Engineer: The target is a DUF1311 domain-containing protein from the Telluria group.

Target sequence: MMKKVFAALLLCASGSALAYSSCGWHSDLEGVPCLSQEYQRAQRELNDRYSSLTLRLDNRGREQLERSQQEWKKTRVERCTRREGNSIFVDLDCGISRTDTRTRFLKERLDECYRSGCINERLKERP

Starting minibinder sequence: NIEEELEELMKKKKVTATINRNRRIKIRYVDDDDDDDDGELTLEELKSFLDEDILELIAKRLQ

The predicted pose of the binder on its target:
């Protein structure tokens, strides 16, 4: 009599990918992996928009964008981190929100490139 | 380099990173005032939240 135990082993392992529905965005933080995923999503979307915009720009536009992006990164650190005594605090919601705002700015600049042409002077802003 | 200095400080347990209920990461030198309510972060978890440029700036500010 053949036992069918082996068939059951194949299924369960593939279903162990965890969806962190317990990420407490409206409550106390419950999961580091969930918040890490949200931070990484924001950073990926920023990088994608930056790359797309870079492909549309001439060399002068790329230089302007790179300079403003570096200044924006500094501003994000200044606004989302602070020192208190011997401690440094990093506000993750601040970082995510500012990153998403920057992504929106870059998307608006990319849309201008499609509609009417890229305007290099607008690339130096740091929202 | 400076990111390696942060790694060494955390490995030697001279610096700790914790995350609190307000979704703020606290990075500090270890002393008597422990935050028992906060979740301690490993170095890998800390690096997953912050990109390399931010980690470098944090390490500079700890100096």
């Amino acid at each position: 009599m053949m036992k069918k135990v082996f068939a059951a082993l194949l299924l369960c392992a593939s279903g162990s990918a965890l969806a962190y529905s317990s990420c407490g965005w409206h409550s106390d933080l419950e999961g580091v992996p969930c918040l890490s995923q949200e931070y990484q999503r924001a950073q990926r979307e920023l990088n994608d928009r930056y790359s797309s915009l870079t492909l549309r720009l001439d060399n002068r536009g790329r230089e302007q964008l790179e300079r403003s992006q570096q200044e924006w990164k500094k501003t994000r650190v200044e606004r989302c981190t602070r020192r208190e005594g011997n401690s440094i605090f990093v506000d993750l919601d601040c970082g995510i929100s500012r990153t998403d705002t920057r992504t929106r700015f870059l998307k608006e600049r990319l849309d201008e490139c499609y509609r009417s042409g890229c305007i290099n002077e607008r690339l130096k802003e740091r929202p | 380099n400076i990111e390696e200095e942060l790694e060494e400080l955390m490995k030697k347990k001279k610096v700790t990173a914790t995350i609190n209920r307000n979704r703020r990461i606290k990075i500090r030198y270890v002393d008597d005032d422990d935050d028992d309510d906060d979740g301690e972060l490993t170095l890998e978890e800390l690096k997953s939240f912050l990109d390399e440029d931010i980690l470098e700036l944090i390490a500079k500010r700890l100096q």

Analyst: All the structures and binding outcomes here are computed predictions, not measurements.

Engineer: The first variant is R61→K, in the binder's third helix. The arginine hydrogen-bonds with target T81 and R83 and lies against I88. What happens?

Analyst: Predicted affinity is essentially unchanged, so the starting sequence remains the working design. Lysine keeps the R83 and I88 contacts but loses the T81 bond, which apparently contributes little.

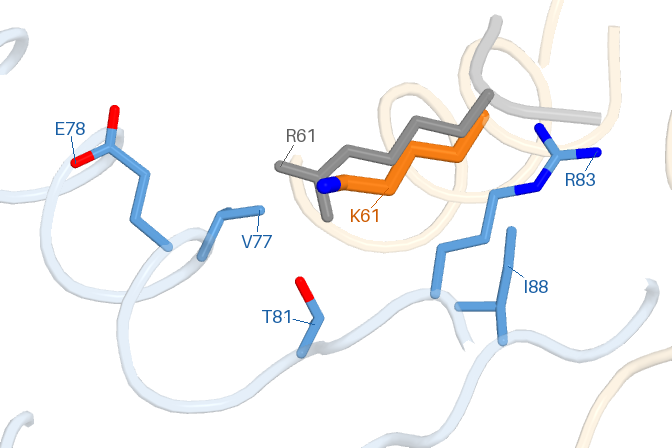
R61→K near target T81, R83 and I88, with the old side chain gray, the new one orange and target residues blue. The close-ups each come from a single predicted structure, whose polar contacts are dashed; a bond that most other predictions lack is treated as absent in the text.

Engineer: What about L41→H + F49→L? Binder L41, in a loop, touches target V32, while F49, in the second helix, rests against V32, L35, S36 and L92.

Analyst: The modelled interface deteriorates, and both edits are dropped. The binder shifts, H41 only grazes target L29, and L49 has just a backbone hydrogen bond with S36. Lost hydrophobic contact is a plausible cause, though neither edit can be singled out.

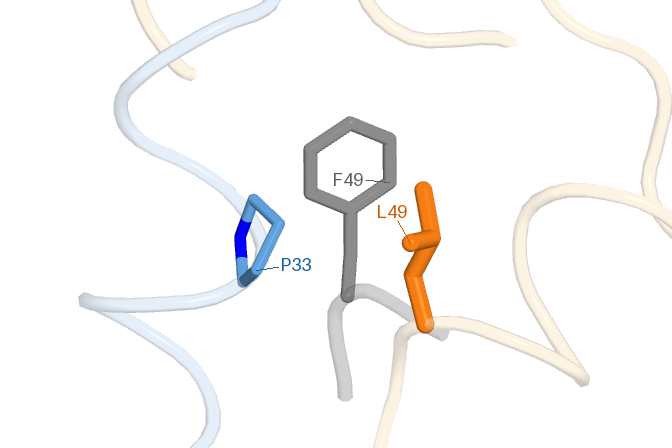
F49→L near target P33, with the old binder overlaid on the new pose.

Engineer: And R21→K + D51→S? Both are binder loop residues. R21 has no stable contact, and D51 forms a salt bridge with target R76.

Analyst: Predicted affinity decreases, so neither is kept. K21 gains a backbone hydrogen bond with target D28, and S51 meets S36 and Q40. The R76 bridge disappears, as does one between binder D53 and target K73, and the new contacts may not make up for them.

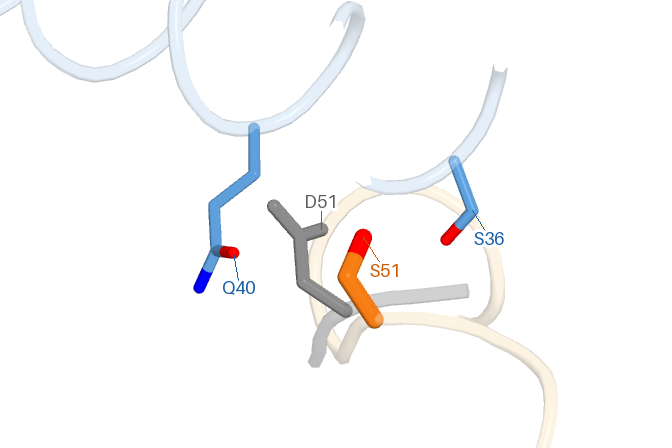
D51→S beside target S36 and Q40, with the old binder overlaid on the new pose.

Engineer: How about R24→Q + R28→E, on the binder's second strand? R24 touches target D91 and sits near the like charge of R82, while R28 touches S87.

Analyst: The modelled interface is about as good as before, and the working design stands. Q24 removes the like-charge pairing, and E28 adds a hydrogen bond to target S87, yet together they bring no clear benefit.

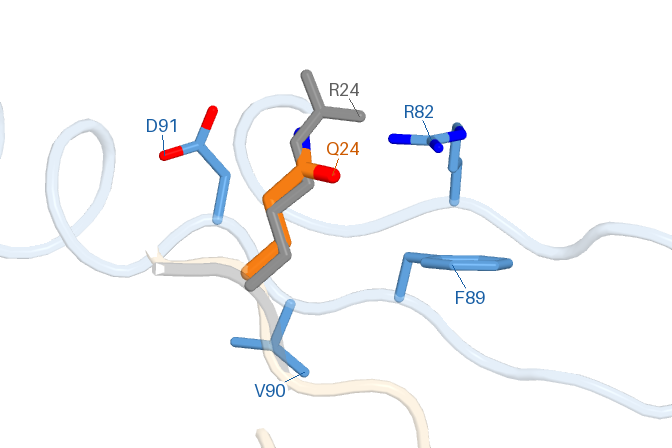
R24→Q with target R82, F89, V90 and D91.

Engineer: Next is E45→R + F49→R, in the binder's second helix. Both old residues touch target V32, and F49 also covers L35, S36 and L92.

Analyst: Predicted affinity decreases sharply, and the pair is discarded. In a shifted pose, R45 has no lasting contact and R49 only a backbone hydrogen bond with target S36. Binder R23 also loses its backbone bond to target L92. Charged arginine probably suits this largely nonpolar patch poorly.

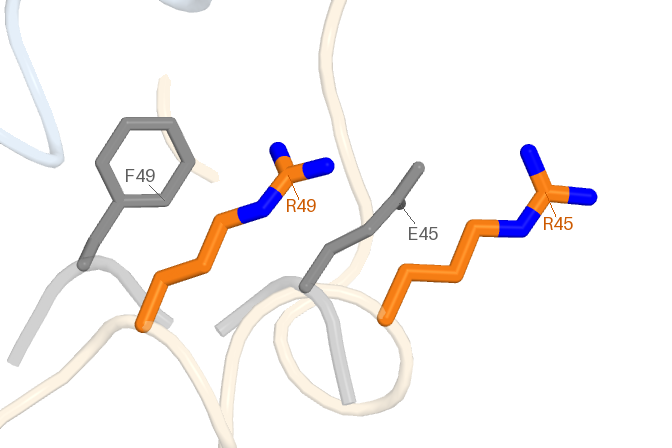
F49→R + E45→R, with the old binder overlaid on the new pose and no target residue near enough to draw.

Engineer: What does R23→A do? This binder strand residue touches target L35, forms a salt bridge with D93 and pairs its backbone with L92.

Analyst: The modelled interface deteriorates severely, so arginine stays. Alanine retains the backbone bond and the L35 contact but cannot reach target D93. Since this is a lone edit, the side chain evidently matters, probably through both its length and its charge.

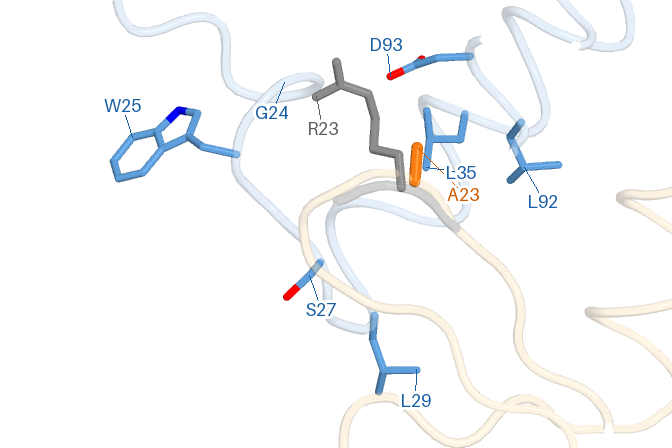
R23→A with target residues including L35, L92 and D93.

Engineer: Consider R24→E + L55→I. Binder R24 still lies by target R82 and D91, and L55, in the third helix, makes no consistent contact.

Analyst: Here predicted affinity increases, and this variant becomes the working design. E24 forms a salt bridge with target R82 and touches F89, despite the nearby negative D91. I55 still makes no stable contact. Turning repulsion into attraction is a likely explanation, but the isoleucine could also contribute.

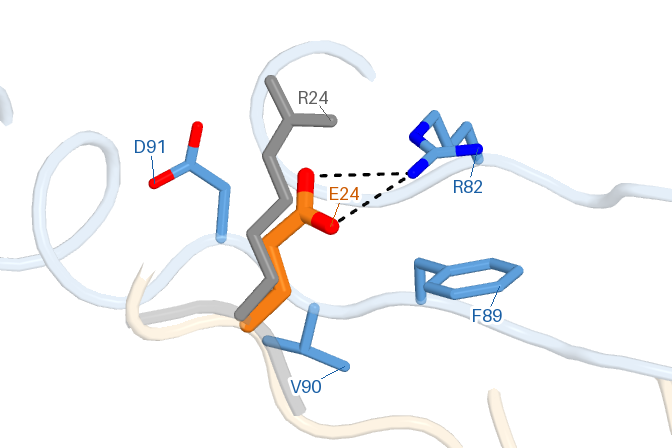
R24→E with target R82, F89, V90 and D91.

Engineer: What about F49→L alone? The binder's phenylalanine touches target V32, L35, S36 and L92, and now has a backbone hydrogen bond with Y39.

Analyst: Predicted affinity holds about level, and the edit is not adopted. Leucine loses the Y39 bond but covers the other residues, so a ring seems unnecessary in this pose. That casts suspicion on L41→H in the earlier pairing, although the background differs.

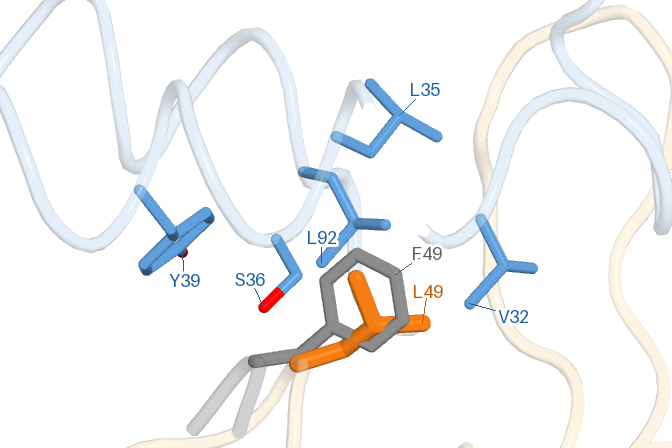
F49→L among target V32, L35, S36, Y39 and L92.

Engineer: And I19→V + S48→A? I19, on the binder's first strand, touches target V32. S48, in the second helix, hydrogen-bonds to target S36.

Analyst: The modelled interface deteriorates, leaving the working design as it is. V19 merely brushes target L35, and A48 makes a backbone hydrogen bond with Q40 but has no hydroxyl for S36. Either trimmed side chain could account for the decline.

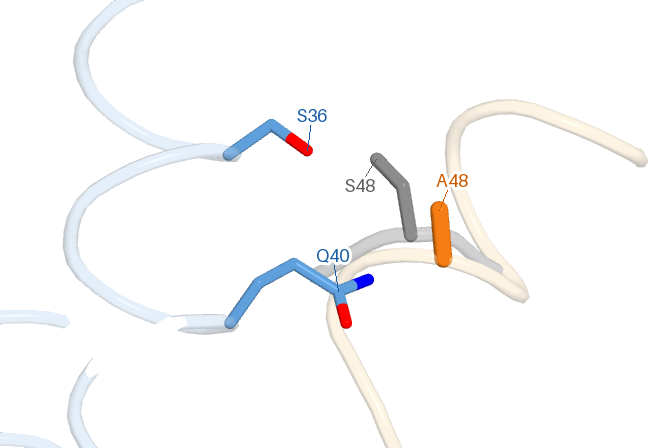
S48→A beside target S36 and Q40.

Engineer: How does L50→F fare? This leucine in the binder's second helix touches target V90.

Analyst: The modelled interface improves, and F50 joins the working design. The ring reaches target Y39 and L92 as well as V90, and binder R23 gains a salt bridge with target E38. Fuller hydrophobic packing probably outweighs the loss of the bridge between binder D51 and target R76.

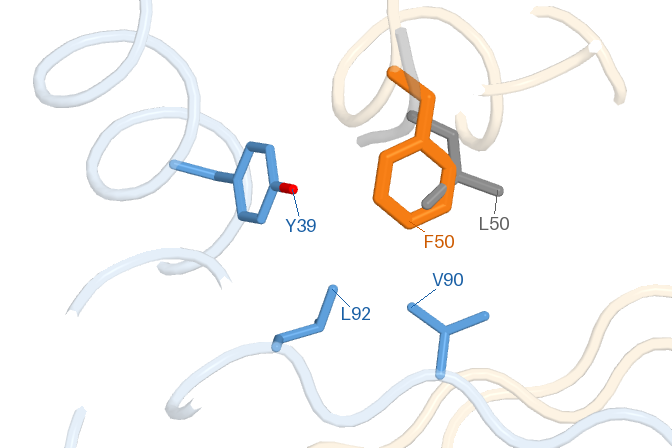
L50→F against target Y39, V90 and L92.

Engineer: Now I25→F + F50→Y. Binder I25 pairs its backbone with target V90 and touches L92, while F50 meets Y39, V90 and L92.

Analyst: There is a large decrease in predicted affinity, and neither edit survives. F25 keeps the backbone bond and touches both V90 and L92, but Y50 has no stable contact. The hydroxyl may be hard to bury, or the two rings may compete for the same space.

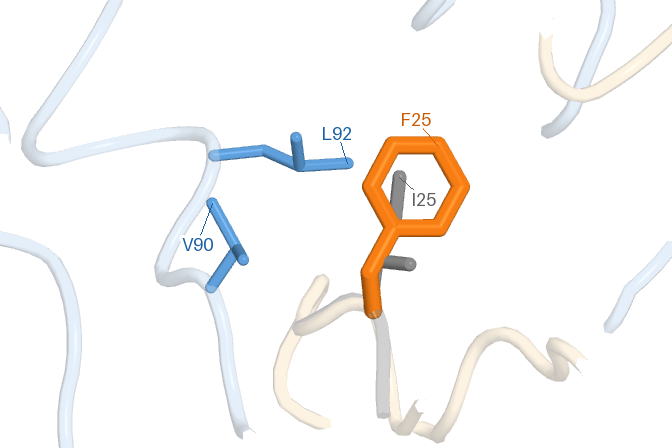
I25→F beside target V90 and L92.

Engineer: What about R28→E + I55→V? Binder R28 touches target S87, and I55 has no regular partner on the target.

Analyst: The modelled interface deteriorates greatly, so both are rejected. E28 again hydrogen-bonds to target S87, and V55 has no stable contact, so the contacts do not explain the result. R28→E is tolerated alongside R24→Q, which tentatively points to the valine.

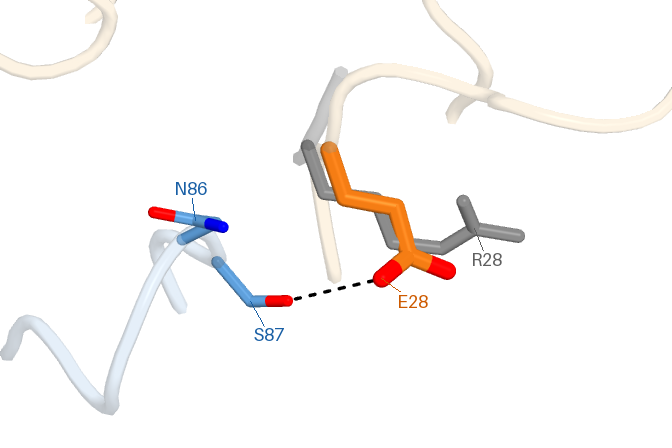
R28→E near target N86 and S87.

Engineer: Then K47→E + E52→P, in the binder's second and third helices. Neither old residue contacts the target consistently.

Analyst: Predicted affinity increases, and both edits enter the working design. The pose shifts. E47 lies against target K73 and V77 and hydrogen-bonds to the backbone of K74. P52 meets Y39, Q40 and Q43, with a backbone hydrogen bond to S36. Binder Y29 now pairs its backbone with target N86, while binder L41 and S48 lose contacts. Glutamate plausibly suits the lysine-bearing surface, and proline may stiffen the start of its helix, but their shares cannot be separated.

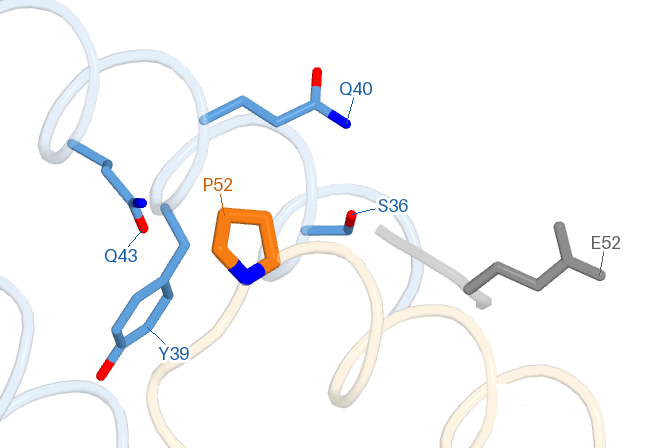
E52→P with target S36, Y39, Q40 and Q43, the old binder overlaid on the new pose.

Engineer: What of F50→M + I55→V? In this pose, binder F50 sits among target Y39, R76, V77, C80, V90 and G95, and I55 touches L35, Y39 and L92.

Analyst: Predicted affinity decreases steeply, and the working design keeps both residues. M50 no longer reaches target C80 or G95, V55 loses L35, and binder R23 gives up its bonds to target G31 and E38. The smaller side chains probably leave this hydrophobic surface underfilled.

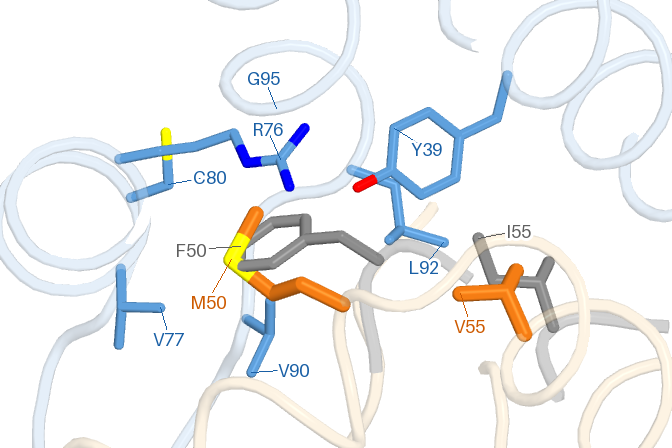
F50→M + I55→V with target residues including Y39, V77, C80, V90 and L92.

Engineer: And R23→F + Y29→H, on the binder's second strand? Besides its L35 and L92 contacts, R23 bridges to target E38 and D93 and bonds to the G31 backbone. Y29 pairs with target N86 and touches I88.

Analyst: The modelled interface deteriorates badly, and the variant is set aside. The binder moves. F23 keeps the backbone pairing and touches target L35 and D93, but cannot form salt bridges, while H29 only skims N86. Together with R23→A, this suggests that bulk cannot replace charge at position 23, though H29 may share the blame.

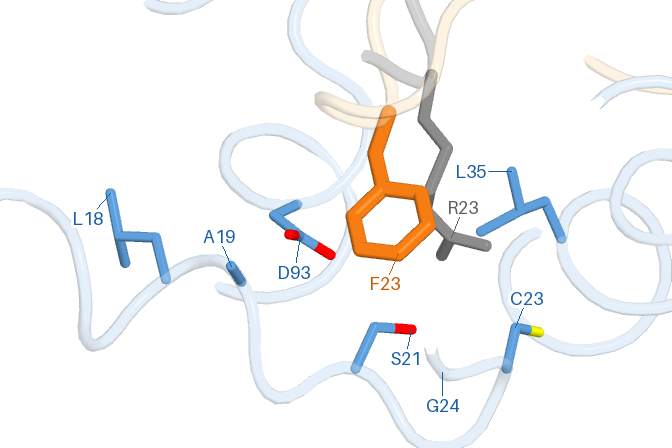
R23→F with target residues including G24, L35 and D93.

Engineer: How about R21→K + E56→A? The binder's loop residue R21 lightly touches target D28, and E56, in the third helix, lightly touches S36.

Analyst: Predicted affinity decreases by a wide margin, so neither is retained. K21 still grazes D28 and A56 touches target Q40, but the pose changes and binder R23 loses its bonds to target G31, E38 and L92. That disruption may be the cost, though the local contacts do not show why it happens.

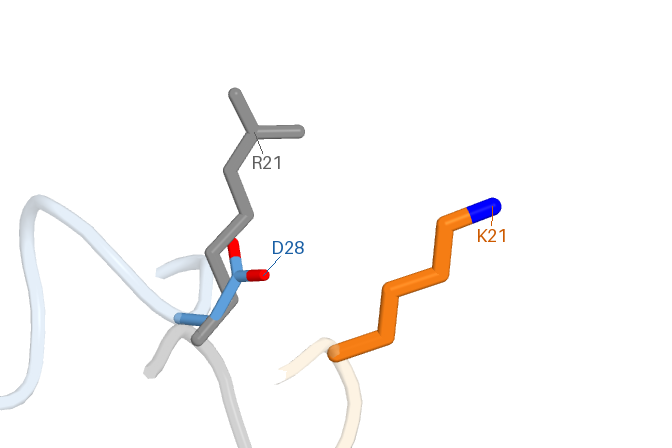
R21→K near target D28, with the old binder overlaid on the new pose.

Engineer: What happens with I55→V + E56→Q? Binder I55 lies against target L35, Y39 and L92, and E56 just reaches S36.

Analyst: A large deterioration of the modelled interface follows, and both are dropped. The binder shifts, neither new residue holds a contact, and binder Y29 loses its pairing with target N86. Every variant containing I55→V fares far worse, which suggests the longer side chain matters, although that edit never appears alone.

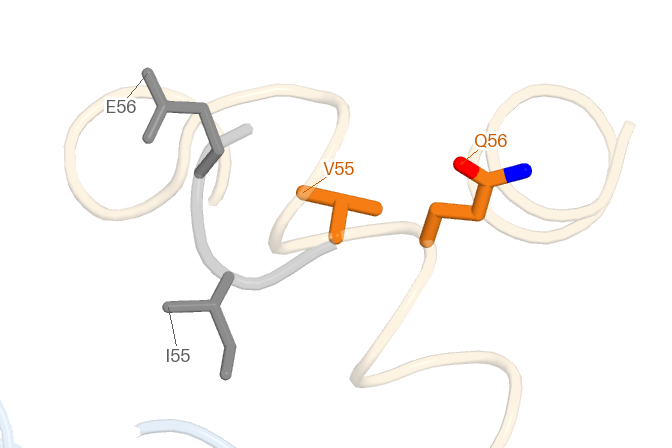
I55→V + E56→Q, with the old binder overlaid on the new pose and no target residue near enough to draw.

Engineer: Which design is best overall?

Analyst: The working design carrying R24→E + K47→E + L50→F + E52→P + L55→I. Its predicted affinity is far above the start, and its modelled interface is a confident one.

Final sequence: NIEEELEELMKKKKVTATINRNREIKIRYVDDDDDDDDGELTLEELESFFDPDIIELIAKRLQ

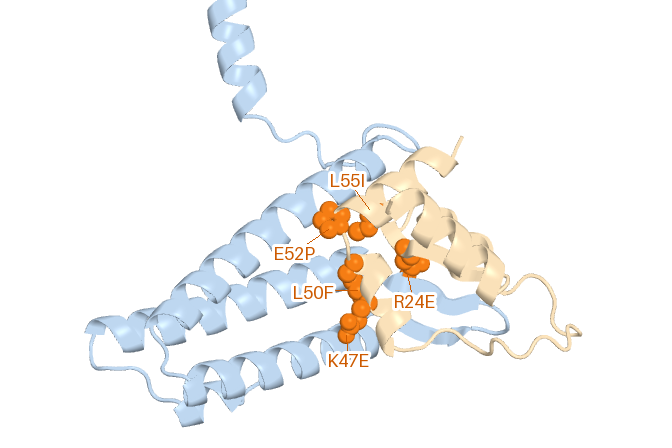
The final complex, with the target pale blue, the binder pale orange and side chains that differ from the start as orange spheres.

Engineer: So what does this target want from a binder?

Analyst: The predictions favor a strand whose backbone, at binder positions 23, 25, 27 and 29, pairs with target L92, V90, I88 and N86. Arginine at 23 has the most direct support, meeting the acidic target residues E38 and D93. Glutamate at 24 complements target R82.

Beside that strand, they favor hydrophobic helix faces: phenylalanine at binder 50 among target Y39, V77, C80 and V90, isoleucine at 55 against L35, Y39 and L92, and leucines at 43 and 46 against V77. Glutamate at binder 47, by target K73, and proline at 52, by Y39 and Q40, are favored as a pair.

They disfavor removing the charge at binder 23. With less certainty, because the edits come in pairs, they also disfavor tyrosine or methionine at 50, valine at 55, lysine at 21, replacing E56, and putting arginines against the nonpolar patch around target V32.